The target is a DUF2267 domain-containing protein from Halobacteria, and the sequence used here may be just one domain of it. Its binding site is mostly helical, mixing greasy patches with charged side chains.

Target sequence: MERESILDGIQRRATFDSRWEAERAVLATLRTLGEYVSEKQVDKLATRLPPQFGDALTERSGRSPRSYSVDGFVVRVAQREGHDVSTTEALVHVRATLATLADLDLQVELAEVRKQLPEEFETLFGTQGLRAE

Starting design, a 78-residue minibinder: NKLKRRILKIELLLGLIIDDTNMIGLHIRDYKKILKEKGGASKKEKEEFIEKVKSNAAEIIKSAEAIIKILDKIEKDS

The predicted pose of the binder on its target:
């Protein structure tokens, strides 16, 4: 899977001032997601990603998140994006990232990740971009 | 800090509305592409387009209603 395909997909779903901002959004989402998912499932998903994105996903694997709430997840993504990205914008970026990955043949891997997350995290996975219930 | 958490929830609900709005735009763009490239849409393609847009619109309504409920709570506690 190519880095450019992921960035193209997220930029179709959300507005960014530059491709650099789209890349930061993807990296922040993956770094944060890696804290919530088992090392086994992180490793499986990371092998399907471009090297830089796989590295971001594994960077914090094995750590416990500070909060299991979806709002805590989104706040953390906004902080990691930096550049005054709002909580509102970060939610859009997270959903766009996950939907893009699902469309690029990661539906099975994301379904396994989704099972490990609290139910309120369903709000991060739009029905249009996701395969499973 | 109850107020701070309620404002955060409103920010998240706004994000959901924006995402659903973006998805409606994408569905419209995709449907226009079908019309242009194929000279028309099949019955199934039209029905899928309508269903997808209605689904996003219904989610926008749910999110907007949730914002109002939070604002009512803020007002009541004021």
């Amino acid at each position: 899977m190519e880095r450019e395909s992921i960035l193209d997909g997220i930029q179709r779903r959300a507005t960014f001032d530059s491709r650099w901002e789209a890349e930061r959004a993807v990296l922040a989402t993956l770094r944060t997601l890696g804290e919530y998912v088992s090392e086994k499932q992180v490793d499986k998903l990371a092998t399907r990603l471009p090297p830089q994105f796989g590295d971001a996903l594994t960077e914090r694997s094995g750590r416990s998140p500070r909060s299991y709430s979806v709002d805590g997840f989104v706040v953390r993504v906004a902080q990691r994006e930096g550049h005054d990205v709002s909580t509102t914008e970060a939610l859009v970026h997270v959903r766009a990232t996950l939907a893009t990955l699902a469309d690029l043949d990661l539906q099975v891997e994301l379904a396994e990740v989704r099972k490990q997350l609290p139910e309120e995290f369903e709000t991060l996975f739009g029905t249009q971009g996701l395969r499973a219930e | 800090n109850k107020l701070k958490r309620r404002i955060l929830k409103i920010e998240l609900l706004l994000g959901l509305i924006i995402d659903d709005t973006n998805m409606i735009g994408l569905h419209i763009r995709d449907y226009k592409k079908i019309l242009k490239e194929k000279g028309g849409a099949s019955k199934k393609e039209k029905e899928e387009f309508i269903e997808k847009v209605k689904s996003n619109a219904a989610e926008i309504i749910k999110s907007a209603e949730a914002i109002i409920k939070i604002l009512d709570k803020i007002e009541k506690d004021s």

The binder's first helix lies across the site. Its L8, L12, L14, L16 and I18 cover a surface formed by target D71, V74, V75, T87, T88, L91, V92 and R95, while binder D19 and D30 form salt bridges with target R95 and R12. All structures and outcomes here are computed, with nothing measured in the lab. Each round mutates the best design so far, called the parent.

Q: What does L12V do in the binder's first helix?

A: It is strongly disfavored by the calculation. Binder L12 nestles against target D71, V74 and L91, and with valine the complex can no longer be modelled reliably. Valine is shorter and less comfortable in a helix, so it probably fills this spot poorly.

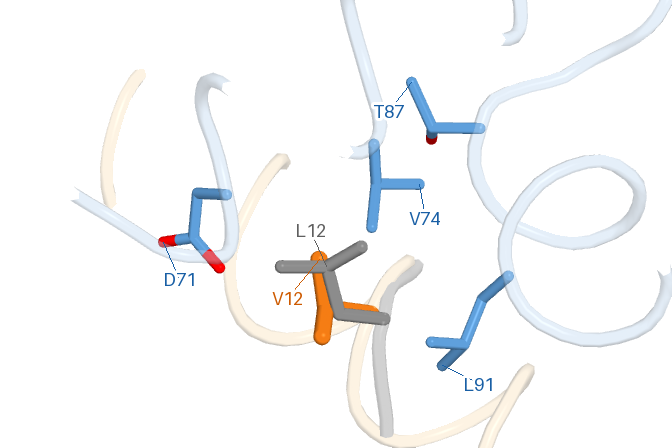
L12V beside target D71, V74, T87 and L91, with the old side chain gray, the new one orange and target residues blue. Dashes in these pictures mark polar contacts in a single prediction; a bond that most other predictions lack is treated as absent in the text.

Q: How does L14Y fare, two residues along?

A: It comes out far behind in the prediction. Binder L14 rests on target T88, whereas the tyrosine variant has no dependable placement. A rigid ring with a polar tip may be a poor match for this small contact.

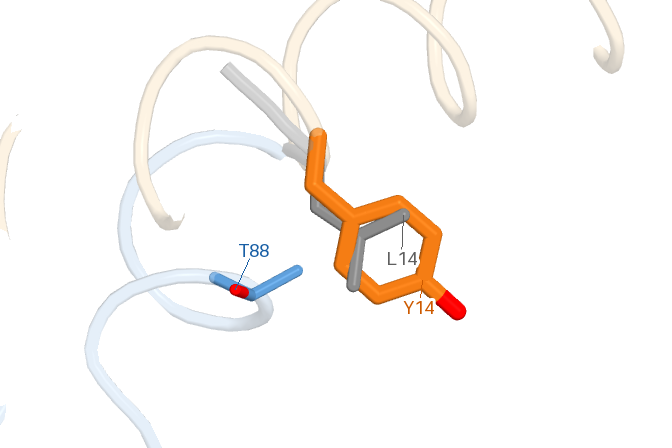
L14Y next to target T88.

Q: What about D30Y, farther down the same helix?

A: The variant is much inferior by the score, and its position on the target is uncertain. Binder D30 pairs with target R12 in the parent. Tyrosine removes the negative charge and adds bulk, and either could be responsible.

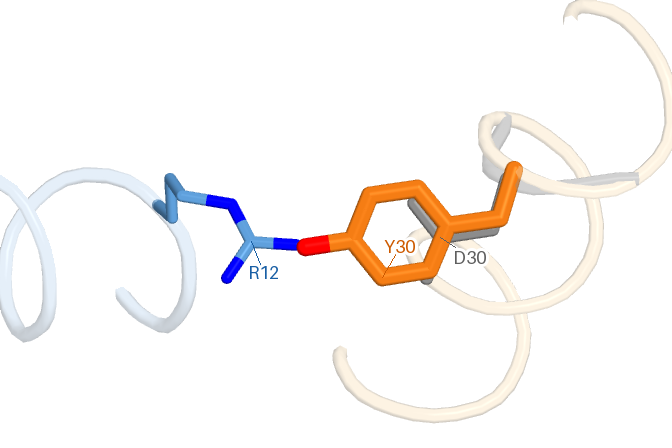
D30Y laid onto the parent's pose, with target R12.

Q: What happens with E11Q+D19I?

A: The calculation heavily disfavors the pair and finds no convincing complex. In the parent, binder E11 touches target T87 and makes a backbone hydrogen bond to T88, while binder D19 bridges to target R95. Two negative charges go at once, so neither mutation can be blamed individually.

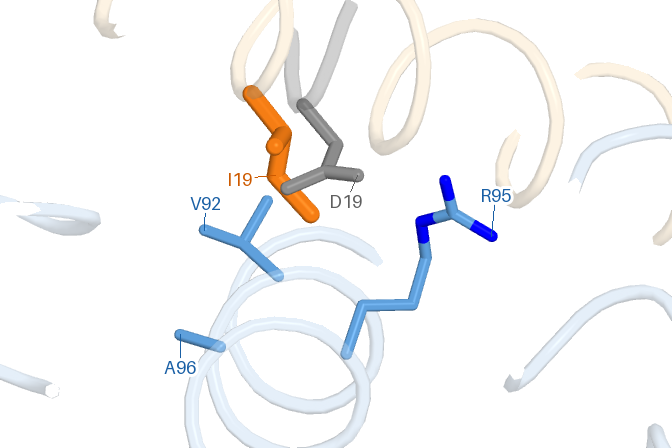
D19I among target V92, R95 and A96.

Q: How does L12F compare with the parent?

A: It falls well behind in the prediction, with no trustworthy pose. Phenylalanine keeps the greasy character that binder L12 offers target V74 and L91, but is larger and flatter. Since smaller valine also loses, this position seems to select for shape as well as hydrophobicity.

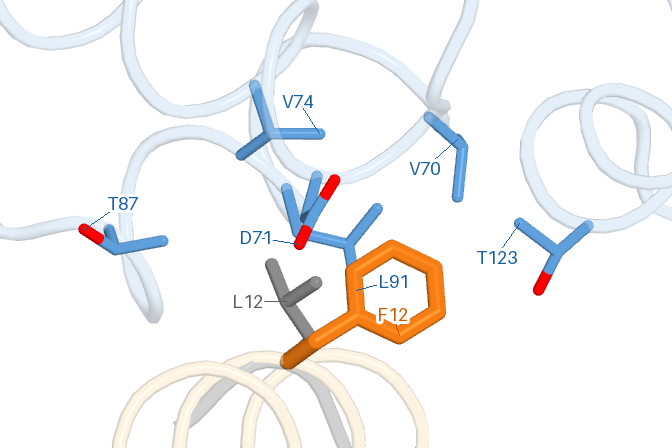
L12F laid onto the parent's pose, with target V70, D71, V74, T87, L91 and T123.

Q: What comes of D20N, also in the first helix?

A: It is strongly favored by the calculation and becomes the parent. Binder D20 has no lasting contact with the target, and N20 only grazes target R95. The gains appear elsewhere: binder K9 forms a salt bridge with target D71, and binder L12 and L13 reach L130 in the target's C-terminal loop. Shedding a charge may let the helix settle differently, but the contacts at position 20 do not explain the result.

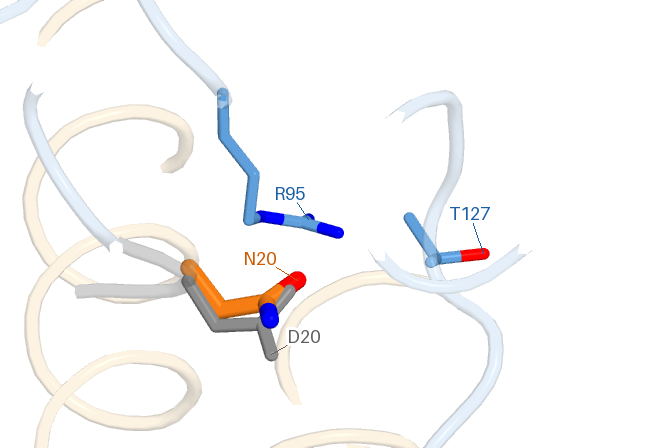
D20N near target R95 and T127.

Q: What is the effect of E11T+L14Q?

A: By the score this pair is far inferior, and no reliable binding mode emerges. Both positions meet target T88 in the parent, binder E11 through a backbone hydrogen bond and L14 through packing. Threonine is a weaker helix former and glutamine makes a greasy contact polar, so either might hurt.

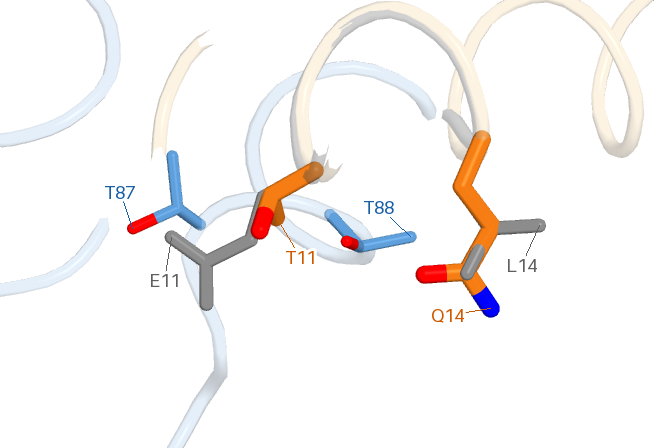
E11T+L14Q laid onto the parent's pose, with target T87 and T88.

Q: And L8N, nearer the start of the helix?

A: The prediction puts it a long way behind. Binder L8 spans target D71, V75 and T87, while the asparagine variant cannot be placed with confidence. A short, polar side chain probably offers too little carbon surface to cover V75.

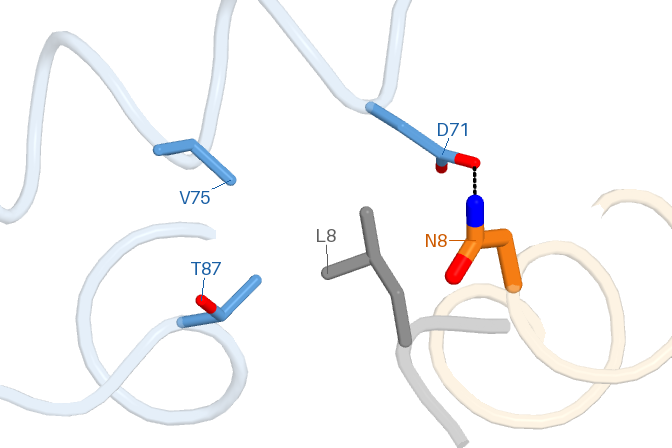
L8N facing target D71, V75 and T87.

Q: What does K9R change?

A: It comes out ahead in the prediction and is carried forward. Like the lysine, binder R9 forms a salt bridge with target D71. It also leans on target L130 and hydrogen-bonds to the backbone of target R131 and E133, although binder E59 loses touch with target T127. Arginine's broad tip has several hydrogen-bond donors, which plausibly lets it hold the target's helix and loop together.

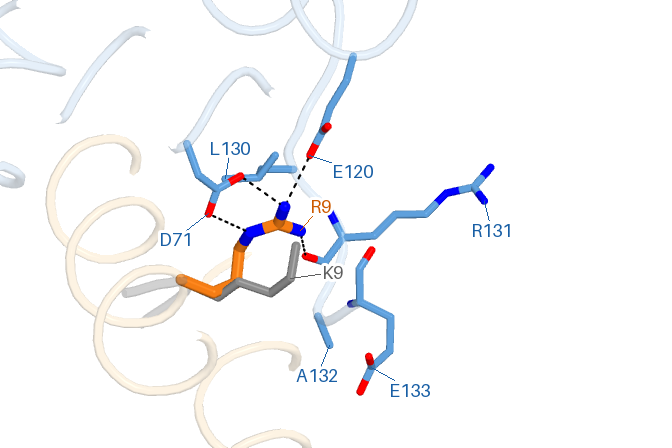
K9R with target D71, E120, L130, R131, A132 and E133.

Q: How does D19S+K73L do, with a mutation in each binder helix?

A: The pair is superior by the score and becomes the parent. Binder S19 stays against target R95, trading the salt bridge for a hydrogen bond. In the second helix, L73 settles against target E133, which K73 only brushed. Either change could supply the gain, but the design evidently manages without an acid at position 19.

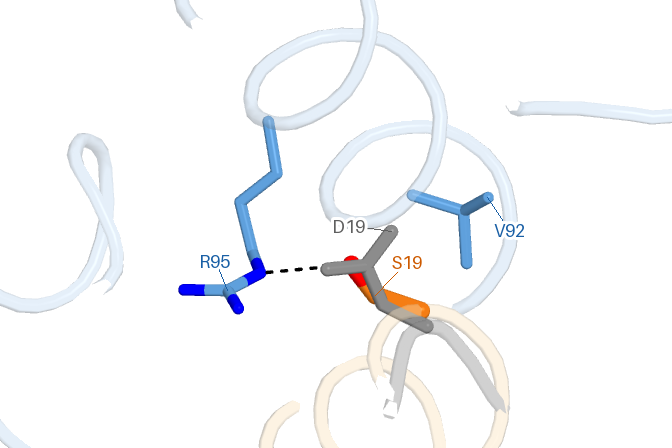
D19S beside target V92 and R95.

Q: Where does R9Q+E59R land?

A: Far behind in the prediction, without a credible pose. Glutamine cannot keep binder R9's salt bridge to target D71, and has less reach toward L130 and R131. Binder E59, in the second helix, only skims target Q128 and G129. That makes position 9 the likelier cause, though the charge reversal at 59 could also matter.

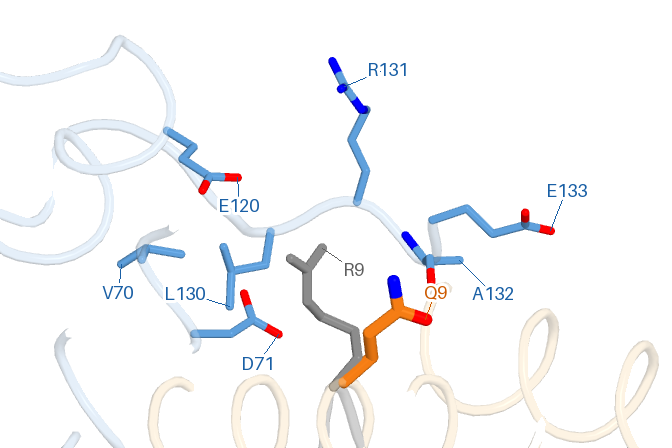
R9Q laid onto the parent's pose, with target V70, D71, E120, L130, R131, A132 and E133.

Q: What does the calculation make of L8R+A66G?

A: It rates them about level with the parent, which stays. Binder R8 keeps contact with target V75 but lets go of D71 and T87, and G66 hardly reaches target A132, where A66 sat snugly. Meanwhile binder R9 picks up A132, and binder E11 swaps its hydrogen bond to T87 for packing. Arginine's long carbon stem may stand in for leucine in a way that asparagine cannot.

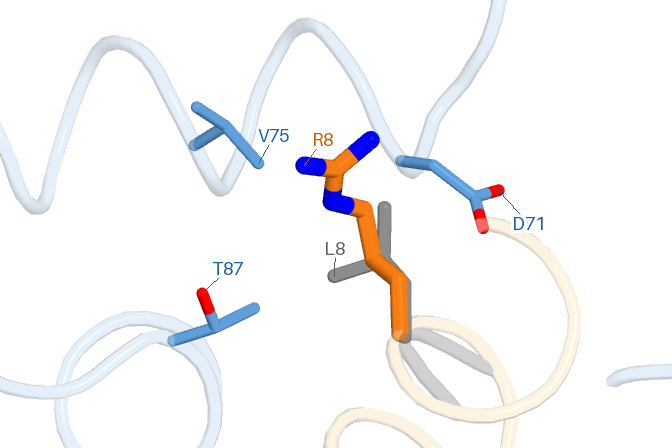
L8R facing target D71, V75 and T87.

Q: What happens with S19A?

A: The score is essentially unchanged, so serine stays. Binder A19 still lies against target R95 but cannot make the side-chain hydrogen bond. That bond therefore seems to add little, and a small residue appears to be enough.

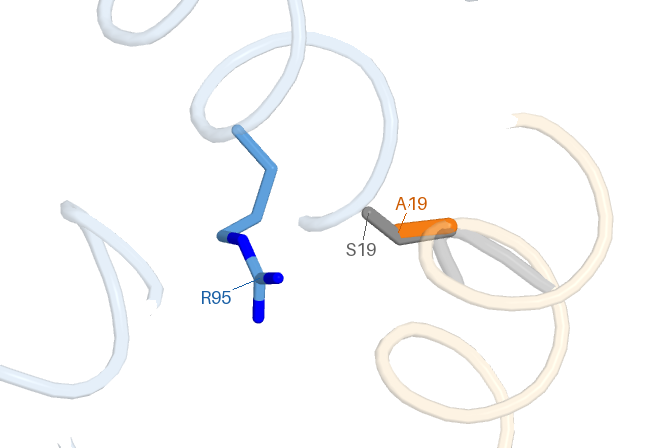
S19A next to target R95.

Q: How about R29M, in the first helix?

A: It roughly ties in the prediction and is not kept. Binder R29 sits near target R12, positive beside positive, while M29 makes no persistent contact. Removing that repulsion brings no clear benefit, perhaps because water already screens the charges.

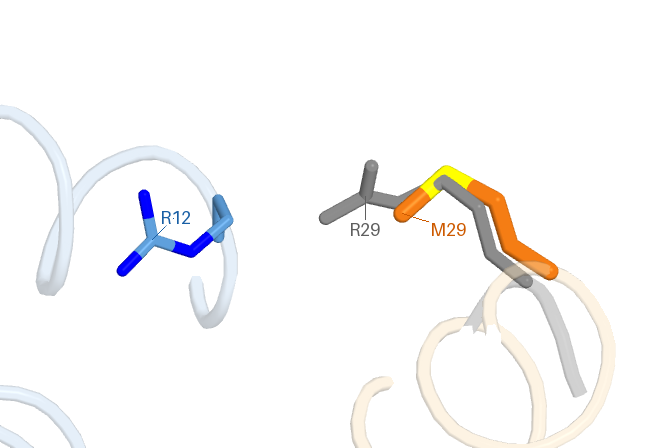
R29M near target R12.

Q: What follows from R9Y+L16H?

A: The calculation disfavors this pair by a wide margin, leaving the complex ill-defined. Tyrosine lacks the charge that ties binder R9 to target D71. Histidine puts a polar ring where binder L16 lies among target L91, R95, G129 and L130. Both disturb links to the target's loop, and their effects cannot be separated.

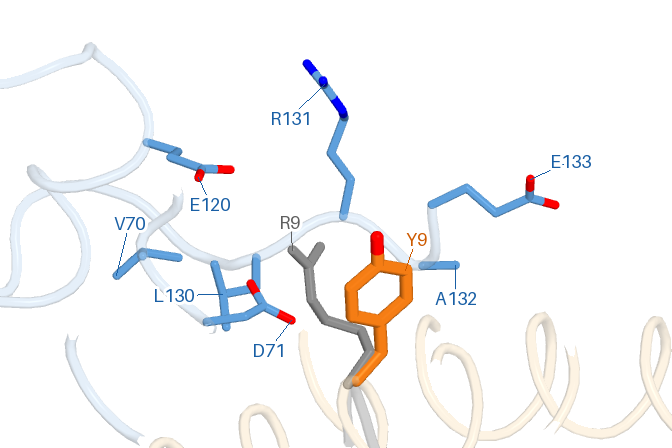
R9Y laid onto the parent's pose, with target V70, D71, E120, L130, R131, A132 and E133.

Q: How does E11L+L12E turn out?

A: It is greatly inferior by the score, with no settled pose. Leucine cannot make a side-chain hydrogen bond to target T87, where binder E11 sits. Glutamate replaces binder L12 against target V74, L91 and L130, right beside acidic D71. Burying that charge is a likely problem, though the two mutations are tested only together.

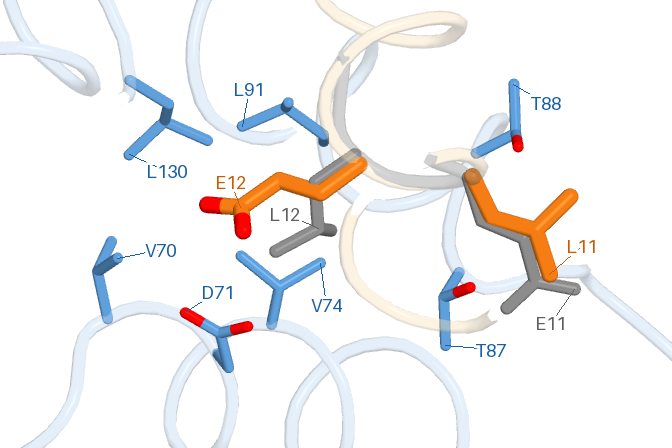
E11L+L12E laid onto the parent's pose, with target V70, D71, V74, T87, T88, L91 and L130.

The best design overall carries K9R+D19S+D20N+K73L. It comes out far ahead of the starting design in the prediction, and its interface is modelled with confidence.

Final sequence: NKLKRRILRIELLLGLIISNTNMIGLHIRDYKKILKEKGGASKKEKEEFIEKVKSNAAEIIKSAEAIIKILDLIEKDS

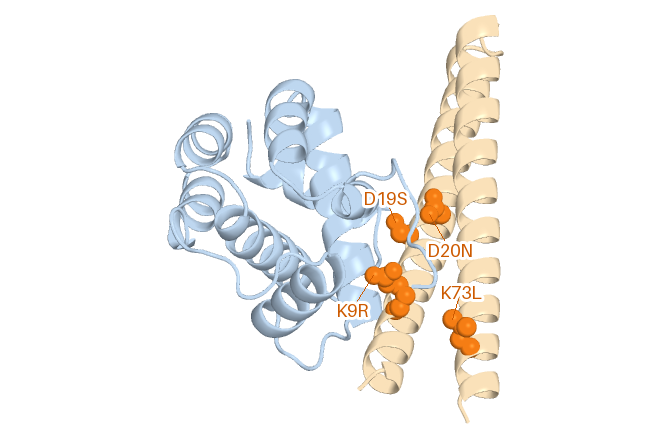
The whole final complex, with the target pale blue, the binder pale orange and side chains that differ from the start shown as orange spheres.

For this target, the predictions favor a helix with a leucine-rich face. Binder L12 is central, meeting target D71, V74, L91 and L130, and both valine and phenylalanine do badly in its place. Binder L14 suits target T88 better than tyrosine does, while L16 and I18 cover target L91 and V92. Position 8 seems to need enough carbon to reach target V75, so short, polar asparagine is best avoided.

The predictions also favor engaging the target's C-terminal loop. Arginine at binder position 9 links target D71 to L130 and R131, binder L13 and L16 add to the L130 contact, and the second helix lies along target A132 and E133.

Near target R95, neutral asparagine is preferred to aspartate at binder position 20, and serine or alanine serves at 19. Binder E11 is prudent to keep against target T87 and T88, though it is never mutated alone. Position 29 tolerates methionine, whereas tyrosine at 30 is disfavored, even though D30's salt bridge to target R12 is absent from the final model.